# Nanobody substitutions against a Bradyrhizobium competence regulator

The binder, a nanobody, covered a largely helical surface of the regulator of competence-specific genes from Bradyrhizobium, where charged side chains surround a small nonpolar patch. All structures and binding effects reported here were inferred by computation, and none was observed experimentally.

Target sequence: MNREFLIDLFADFGPVAIRKMFSGYGISADGVNFALALRAGLFFRADEVTIPDFEAEGSKPFQYATRAKTVVVNSYWELPARLFDDSEELSQWARAALAAAQRAKVKKRPKLKKAAKKVAKKPPANKRTIKKAVRRVGKGA

Starting nanobody: QVQLQESGGGLVQAGGSLRLSCAVSGITFSKSALYWYRQAPGKQRELVAIIFIRGVPDYADSAKGRFTISRDNTKNTVYLQMDNLKPEDTAVYYCNARRKSNRYWGQGTQVTVSS

The two are predicted to dock like this:
Amino acid sequence: MNREFLIDLFADFGPVAIRKMFSGYGISADGVNFALALRAGLFFRADEVTIPDFEAEGSKPFQYATRAKTVVVNSYWELPARLFDDSEELSQWARAALAAAQRAKVKKRPKLKKAAKKVAKKPPANKRTIKKAVRRVGKGA
Amino acid sequence: QVQLQESGGGLVQAGGSLRLSCAVSGITFSKSALYWYRQAPGKQRELVAIIFIRGVPDYADSAKGRFTISRDNTKNTVYLQMDNLKPEDTAVYYCNARRKSNRYWGQGTQVTVSS
């Protein structure tokens, strides 16, 4: 998948920013990463609210092998293949993925409350670019 | 046998409201995503709203702020509350359920909005 294909794919969803990564592309809207275009496929941000829909389609979470183990990234699930031909529904799934990414940001803010029993308060979500840009997309739930 | 049966369509004046219902049988409703589509005369069928398995809704731009999709897993029913109706909302509205790789359609219910 190349940059032009991805822009076209999200045409009904709206404008996306596509950032080249070591292993593919990161895809964001309004500064929020919500999808990964990798050699293994296209993966949308997911969480406990949306994972059942991916499971119902037979999708699986992104995973990759390291020397030591297979790493499963449960925060990113493969987009159902049928949606590549259904830009209207793809747009709705993309908005759901963006919402899942936003929920993950909110969870990190309440994580400041839980961490406050041991650690000083973290800055507001504007530090997401530093802490969670491309690297956190592969790990965040 | 999977069955989807829409109801609640009819004639309404512009600015009015209708509530569509779709009763679903023959599949596990609580594990199905539910959709509303519509087709106006001479137009292609378009997606109006989805409600995901865990109840997250999403809407086409034409429906945002005016329509509300909801589901009741105890009654195996999906709803579309349509408020502030406009003549351009005139269409046959179709319920759709997706379970695994299968997609199931209702017969549709006519909504007519007079100016």

Residues are numbered sequentially along each chain. Each trial modified the best design so far, called the reference, and was compared with it. Substitutions were carried forward only where stated.

## CDR2 and neighboring CDR1

For Arg54→Lys/Tyr59→Leu, both in CDR2, predicted binding was higher. Lys54 lay against target Val49 and Pro52, as arginine had. Position 59 lost its backbone hydrogen bond to target Arg95, and leucine only grazed Gln92 and Arg95. These contacts did not explain the gain, and this trial alone could credit neither substitution. The pair became the reference.

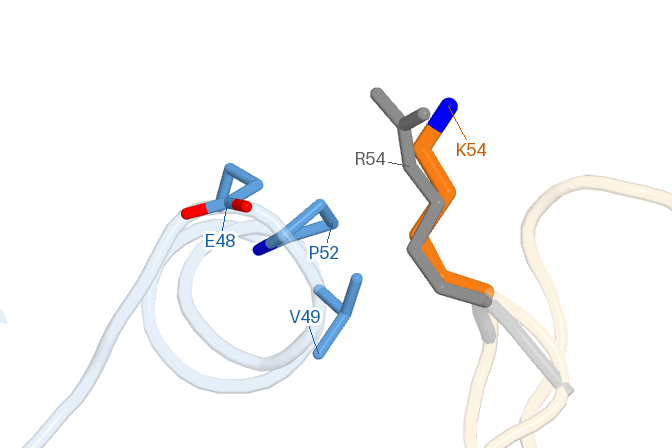
Arg54→Lys beside target Glu48, Val49 and Pro52, with the old side chain gray, the new one orange and target residues blue. Each close-up shows one of several predicted models, with close polar atoms joined by dashes; some don't hold up in repeat predictions, and the text doesn't count them.

Under Ala33→Ile/Ile53→Asn, predicted affinity went down sharply, and no reliable complex emerged. Ala33 in CDR1 had skimmed target Asp53, while Ile53 in CDR2 had rested on Pro52 and Asp53, hydrogen-bonding to the latter through its backbone. Added bulk at 33, lost nonpolar contact at 53, or both may have been responsible.

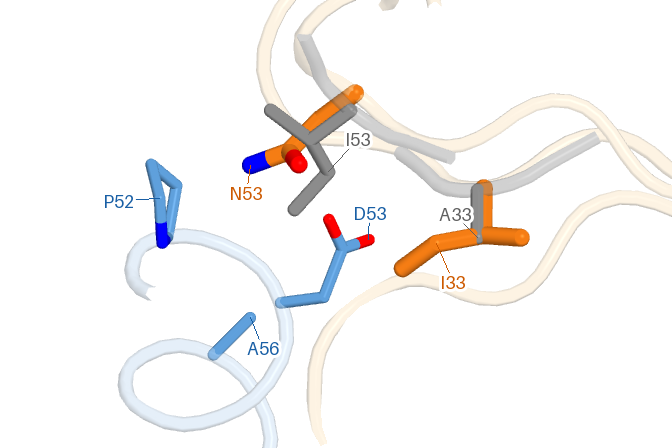
Ala33→Ile/Ile53→Asn overlaid on the earlier pose, with target Pro52, Asp53 and Ala56.

Carrying Leu59→Tyr, the binder formed a stronger predicted interaction than the reference. Tyrosine touched target Gln92 and Arg95 as lightly as leucine had, while binder Val56 lost contact with Val49 and binder Asp58 lost a hydrogen bond to Gln92, leaving the gain unexplained. This new reference differed from the start only by Lys54, suggesting that lysine had supplied the earlier improvement.

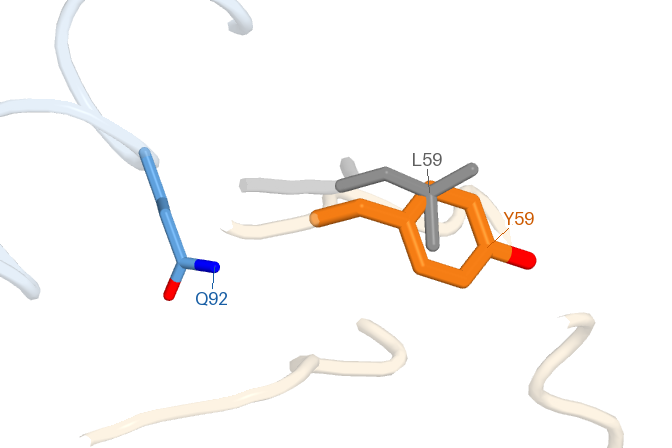
Leu59→Tyr near target Gln92.

## CDR3 and the flanks of CDR2

The Arg103→Tyr variant's predicted affinity decreased greatly. This CDR3 arginine had formed a salt bridge with target Glu89 despite lying near the like-charged Arg82, whereas tyrosine made no stable contact. Binder Lys100 and Ser101 gained hydrogen bonds to the target backbone at Ala56 and Glu57, but binder Asp58 lost its backbone bond to Gln92. The new bonds apparently could not replace the charge pair.

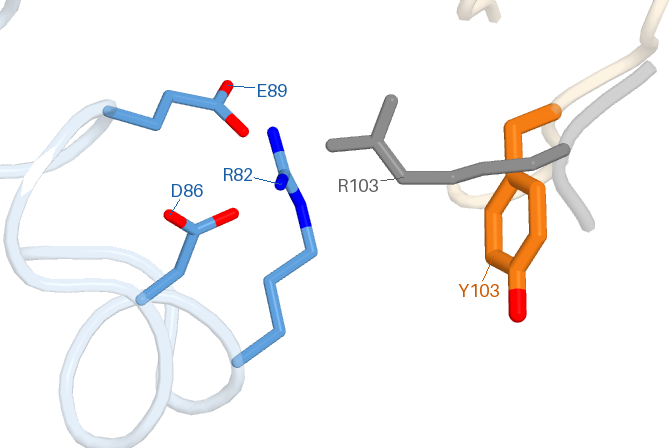
Arg103→Tyr with target Arg82, Asp86 and Glu89.

With Tyr59→Glu, binding would probably be compromised. Glutamate remained at the margin of target Gln92 and Arg95 and formed no salt bridge with that arginine. Binder Asp58 regained a hydrogen bond to Gln92, so the contacts offered no clear reason for the decline.

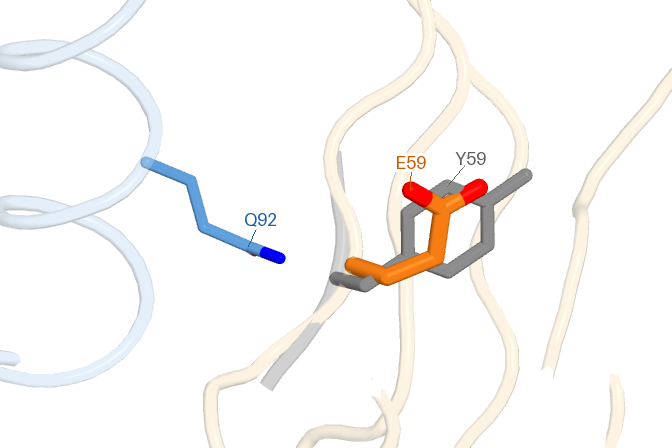
Tyr59→Glu near target Gln92.

For Ile53→Lys, predicted binding was much lower, with no dependable placement of the binder. Although lysine could in principle pair with target Asp53, isoleucine's compact, branched hydrocarbon probably suited the surface of Pro52 and Asp53 better.

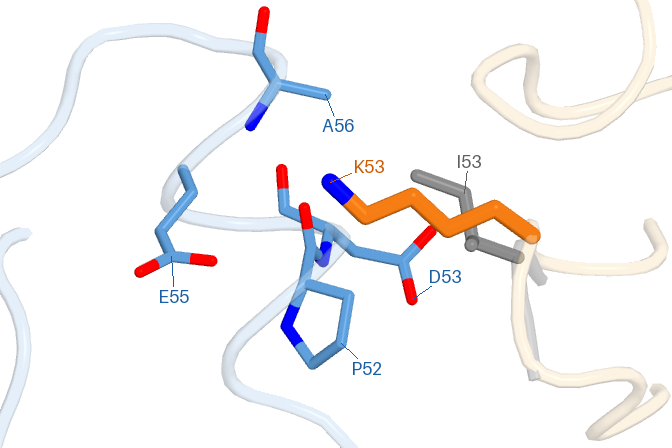
Ile53→Lys overlaid on the earlier pose, with target Pro52, Asp53, Glu55 and Ala56.

## Around target Arg82 and Glu89

Under Arg98→Lys, computed affinity fell steeply and the binding mode became uncertain. Arg98 in CDR3 had formed a salt bridge with target Glu57 while lying against Arg82. Lysine preserved the charge, so the site probably also depended on arginine's reach or its flat guanidinium group, which can stack against another arginine.

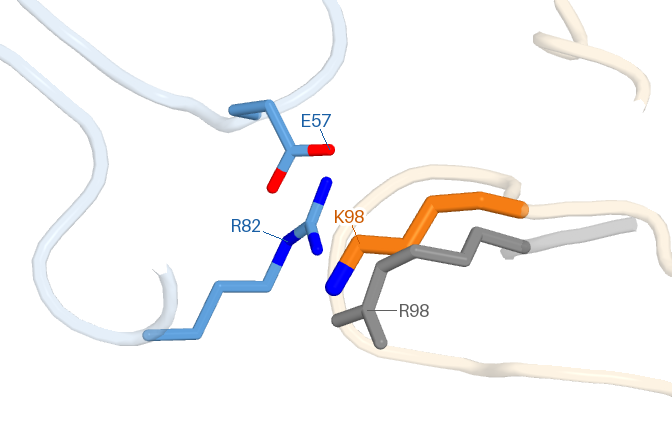
Arg98→Lys overlaid on the earlier pose, with target Glu57 and Arg82.

Carrying Tyr35→Trp/Lys54→Ile, the binder had a far weaker predicted interaction and no convincing orientation. Tyr35 in CDR1 had pressed against target Glu89 and hydrogen-bonded to it and Arg82. Tryptophan is larger and lacks the hydroxyl, while isoleucine at 54 shortened the side chain lying along target Val49 and Pro52. The two effects could not be separated.

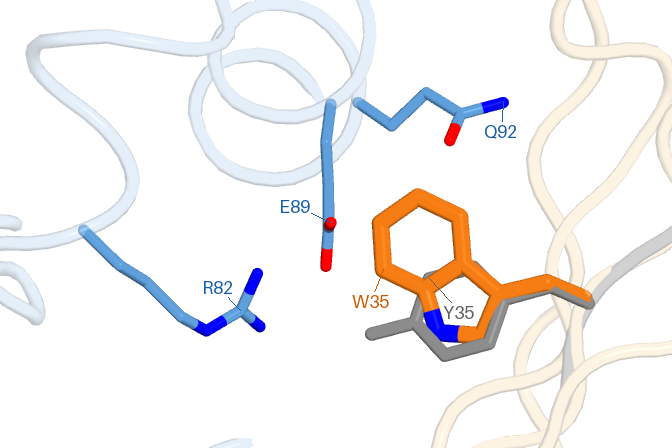
Tyr35→Trp overlaid on the earlier pose, with target Arg82, Glu89 and Gln92.

The Arg103→Leu variant's predicted affinity dropped markedly, and its position on the target was unresolved. Like tyrosine, leucine could not form the salt bridge with target Glu89. That attraction seemingly outweighed any repulsion from target Arg82.

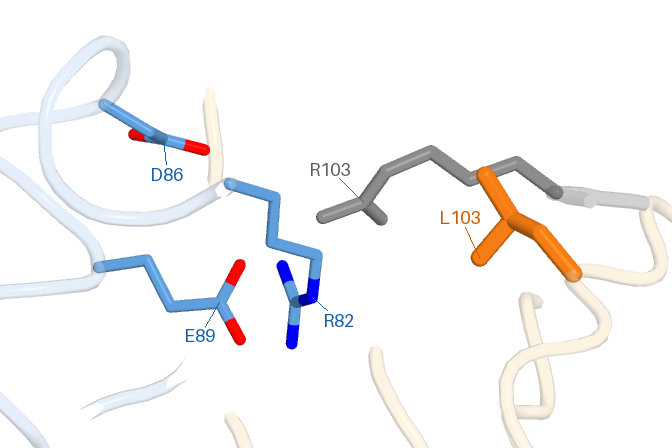
Arg103→Leu with target Arg82, Asp86 and Glu89.

## Along target Gln92 and Arg95

With Asp58→Thr in CDR2, binding would probably be greatly improved. Aspartate had lain against target Gln92 and Arg95, with a backbone hydrogen bond to the former and a salt bridge to the latter. Threonine hydrogen-bonded to Gln92 and nestled against it and Ala96, plausibly because it offers both a hydroxyl and a methyl group.

Framework Asp61 took over the salt bridge with target Arg95, binder Tyr59 gained a backbone bond to Gln92, and binder Val56 again met Val49. Binder Tyr35 lost its bond to Arg82. The benefit may therefore have come from a broader reseating of CDR2 along the target. This variant became the reference.

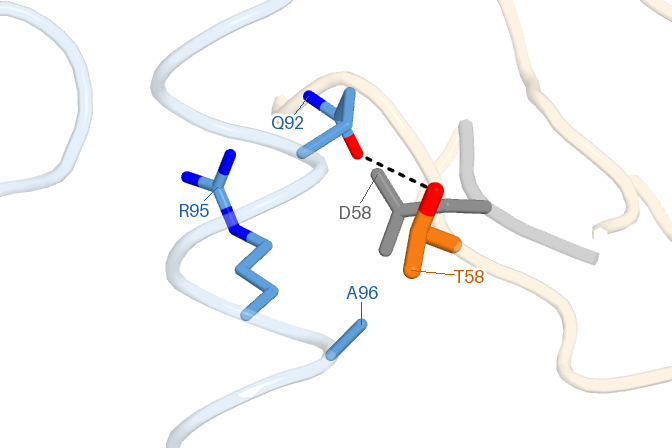
Asp58→Thr with target Gln92, Arg95 and Ala96.

For Tyr59→Phe, predicted binding was essentially steady. The hydrogen bond to target Gln92 came from the backbone and survived removal of the hydroxyl. Given the earlier leucine and glutamate results, an aromatic ring seemed preferable here, though the contacts did not show why. Tyr59 was retained.

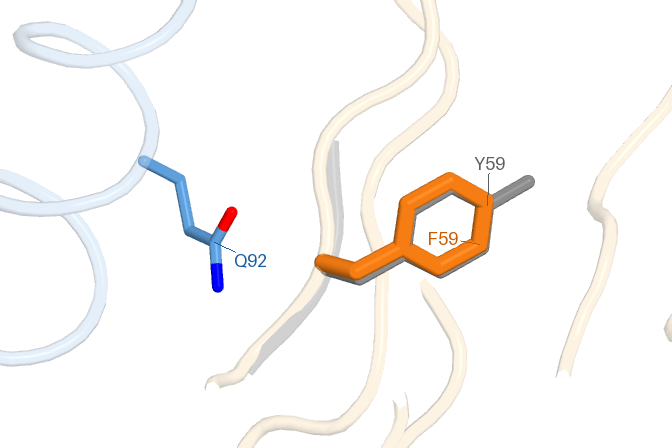
Tyr59→Phe near target Gln92.

## Charged and polar contacts across the CDRs

Under Arg98→Thr/Arg103→Leu, expected affinity went down substantially, and no credible complex formed in the model. Neither new side chain could sustain the CDR3 salt bridges to target Glu57 and Glu89. Leu103 alone had already caused a large decline, so the contribution of Thr98 remained unknown.

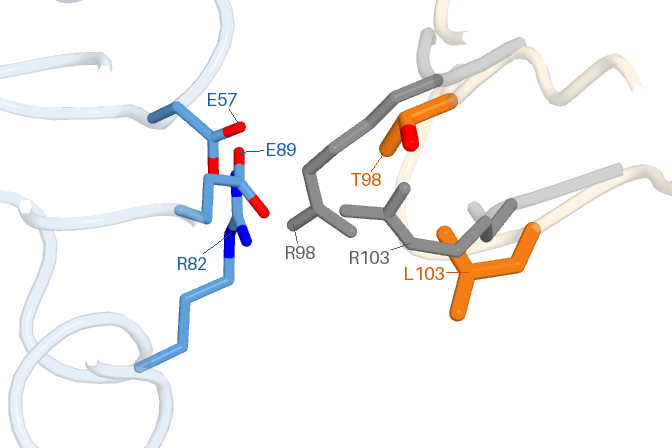
Arg98→Thr/Arg103→Leu overlaid on the earlier pose, with target Glu57, Arg82 and Glu89.

Carrying Ala33→Arg/Arg103→Tyr, the binder was predicted to interact much more weakly and could not be placed reliably. Arginine at 33 put a long, positive side chain where alanine had brushed target Asp53, but it did not compensate for removing the partner of target Glu89. Because Tyr103 was unfavorable by itself, Arg33 could not be judged separately.

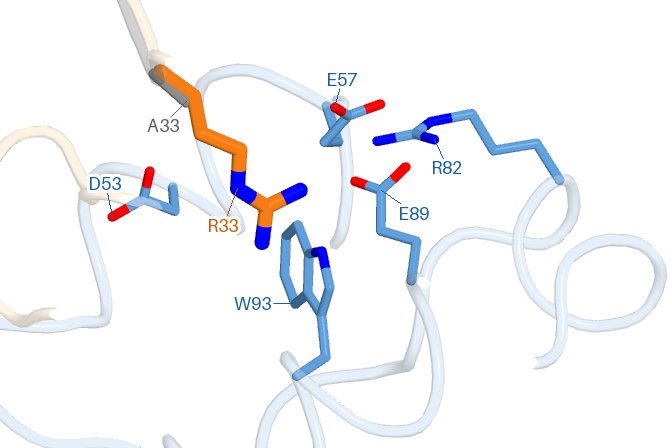
Ala33→Arg overlaid on the earlier pose, with target Asp53, Glu57, Arg82, Glu89 and Trp93.

The Tyr35→Glu/Thr58→Trp variant's computed affinity decreased severely, leaving its binding mode undefined. Glutamate replaced a hydrogen-bond partner of target Glu89 with a like charge, and tryptophan introduced a large ring where threonine had fitted against target Gln92 and Ala96. Repulsion, crowding or both could account for the result.

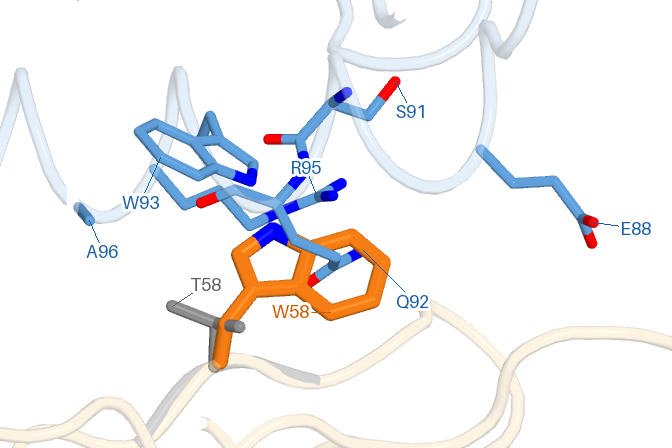
Thr58→Trp overlaid on the earlier pose, with target Glu88, Ser91, Gln92, Trp93, Arg95 and Ala96.

## The patch around target Trp93

With Phe52→Tyr, binding would probably be badly compromised, and the model gave no trustworthy arrangement. This CDR2 phenylalanine had sat against target Asp53, Trp93 and Ala96. Tyrosine adds only a hydroxyl, suggesting that the site lacked room for it or penalized burying a polar group.

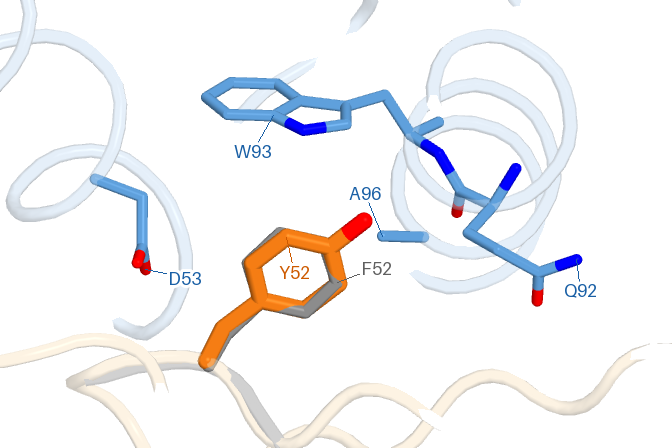
Phe52→Tyr overlaid on the earlier pose, with target Asp53, Gln92, Trp93 and Ala96.

For Phe52→Glu, predicted binding was far lower, again without a settled complex. Glutamate removed the ring that had met target Trp93 and Ala96 and would bring a negative charge near Asp53. Both substitutions at 52 were consistent with a close-fitting, nonpolar site.

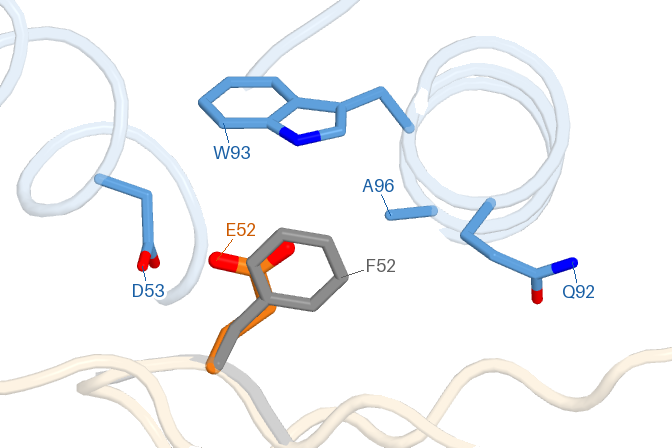
Phe52→Glu overlaid on the earlier pose, with target Asp53, Gln92, Trp93 and Ala96.

Under Ile50→Phe, modelled affinity went down heavily and the binder's placement was uncertain. Ile50 in CDR2 had leaned on target Glu89 and Gln92. Phenylalanine is also hydrophobic, so its larger, rigid ring was the likely difficulty against this helix.

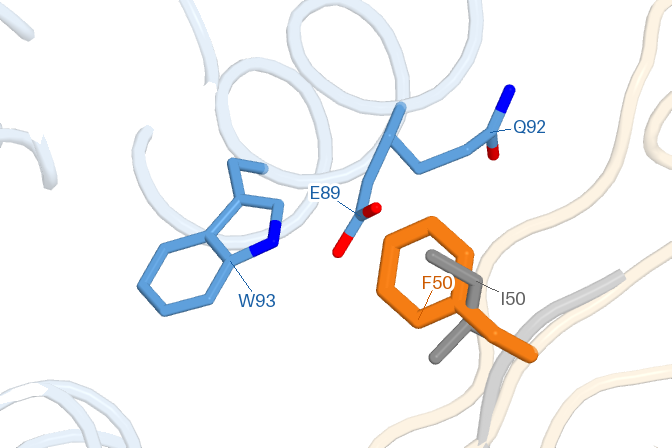
Ile50→Phe overlaid on the earlier pose, with target Glu89, Gln92 and Trp93.

## The interface as a whole

The best design carried Arg54→Lys/Asp58→Thr. It was predicted to bind far better than the starting nanobody, with a confidently modelled interface.

Final nanobody: QVQLQESGGGLVQAGGSLRLSCAVSGITFSKSALYWYRQAPGKQRELVAIIFIKGVPTYADSAKGRFTISRDNTKNTVYLQMDNLKPEDTAVYYCNARRKSNRYWGQGTQVTVSS

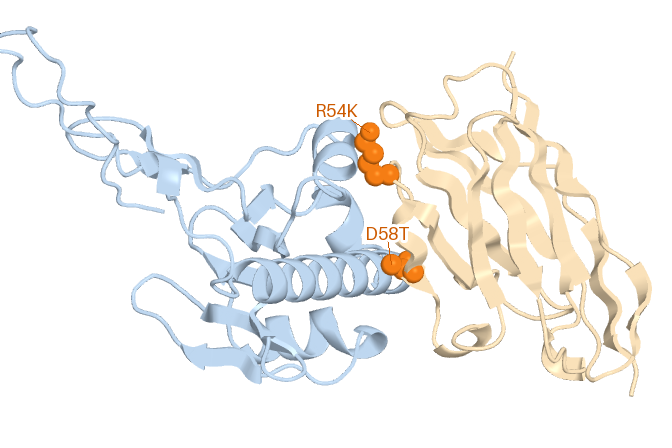
The final complex, with the target pale blue, the binder pale orange and side chains that differ from the start as orange spheres.

The predictions favored a closely fitting CDR2: Phe52 against target Trp93 and Ala96, Ile53 on Pro52 and Asp53, and Ile50 against Glu89 and Gln92. They preferred small, neutral threonine at binder position 58, with binder Asp61 pairing with target Arg95. Lysine appeared better than arginine at binder position 54, and either aromatic residue tested served at 59.

In CDR3, they favored arginines at 98 and 103, facing target Glu57 and Glu89. Binder Tyr35 also hydrogen-bonded to Glu89, although it and Ala33 were changed only in pairs, so their individual requirements remained open. The predictions argued against polar side chains at binder positions 52 and 53, a bulky ring at 50, glutamate at 59, neutral residues at 103, and even the conservative lysine at 98.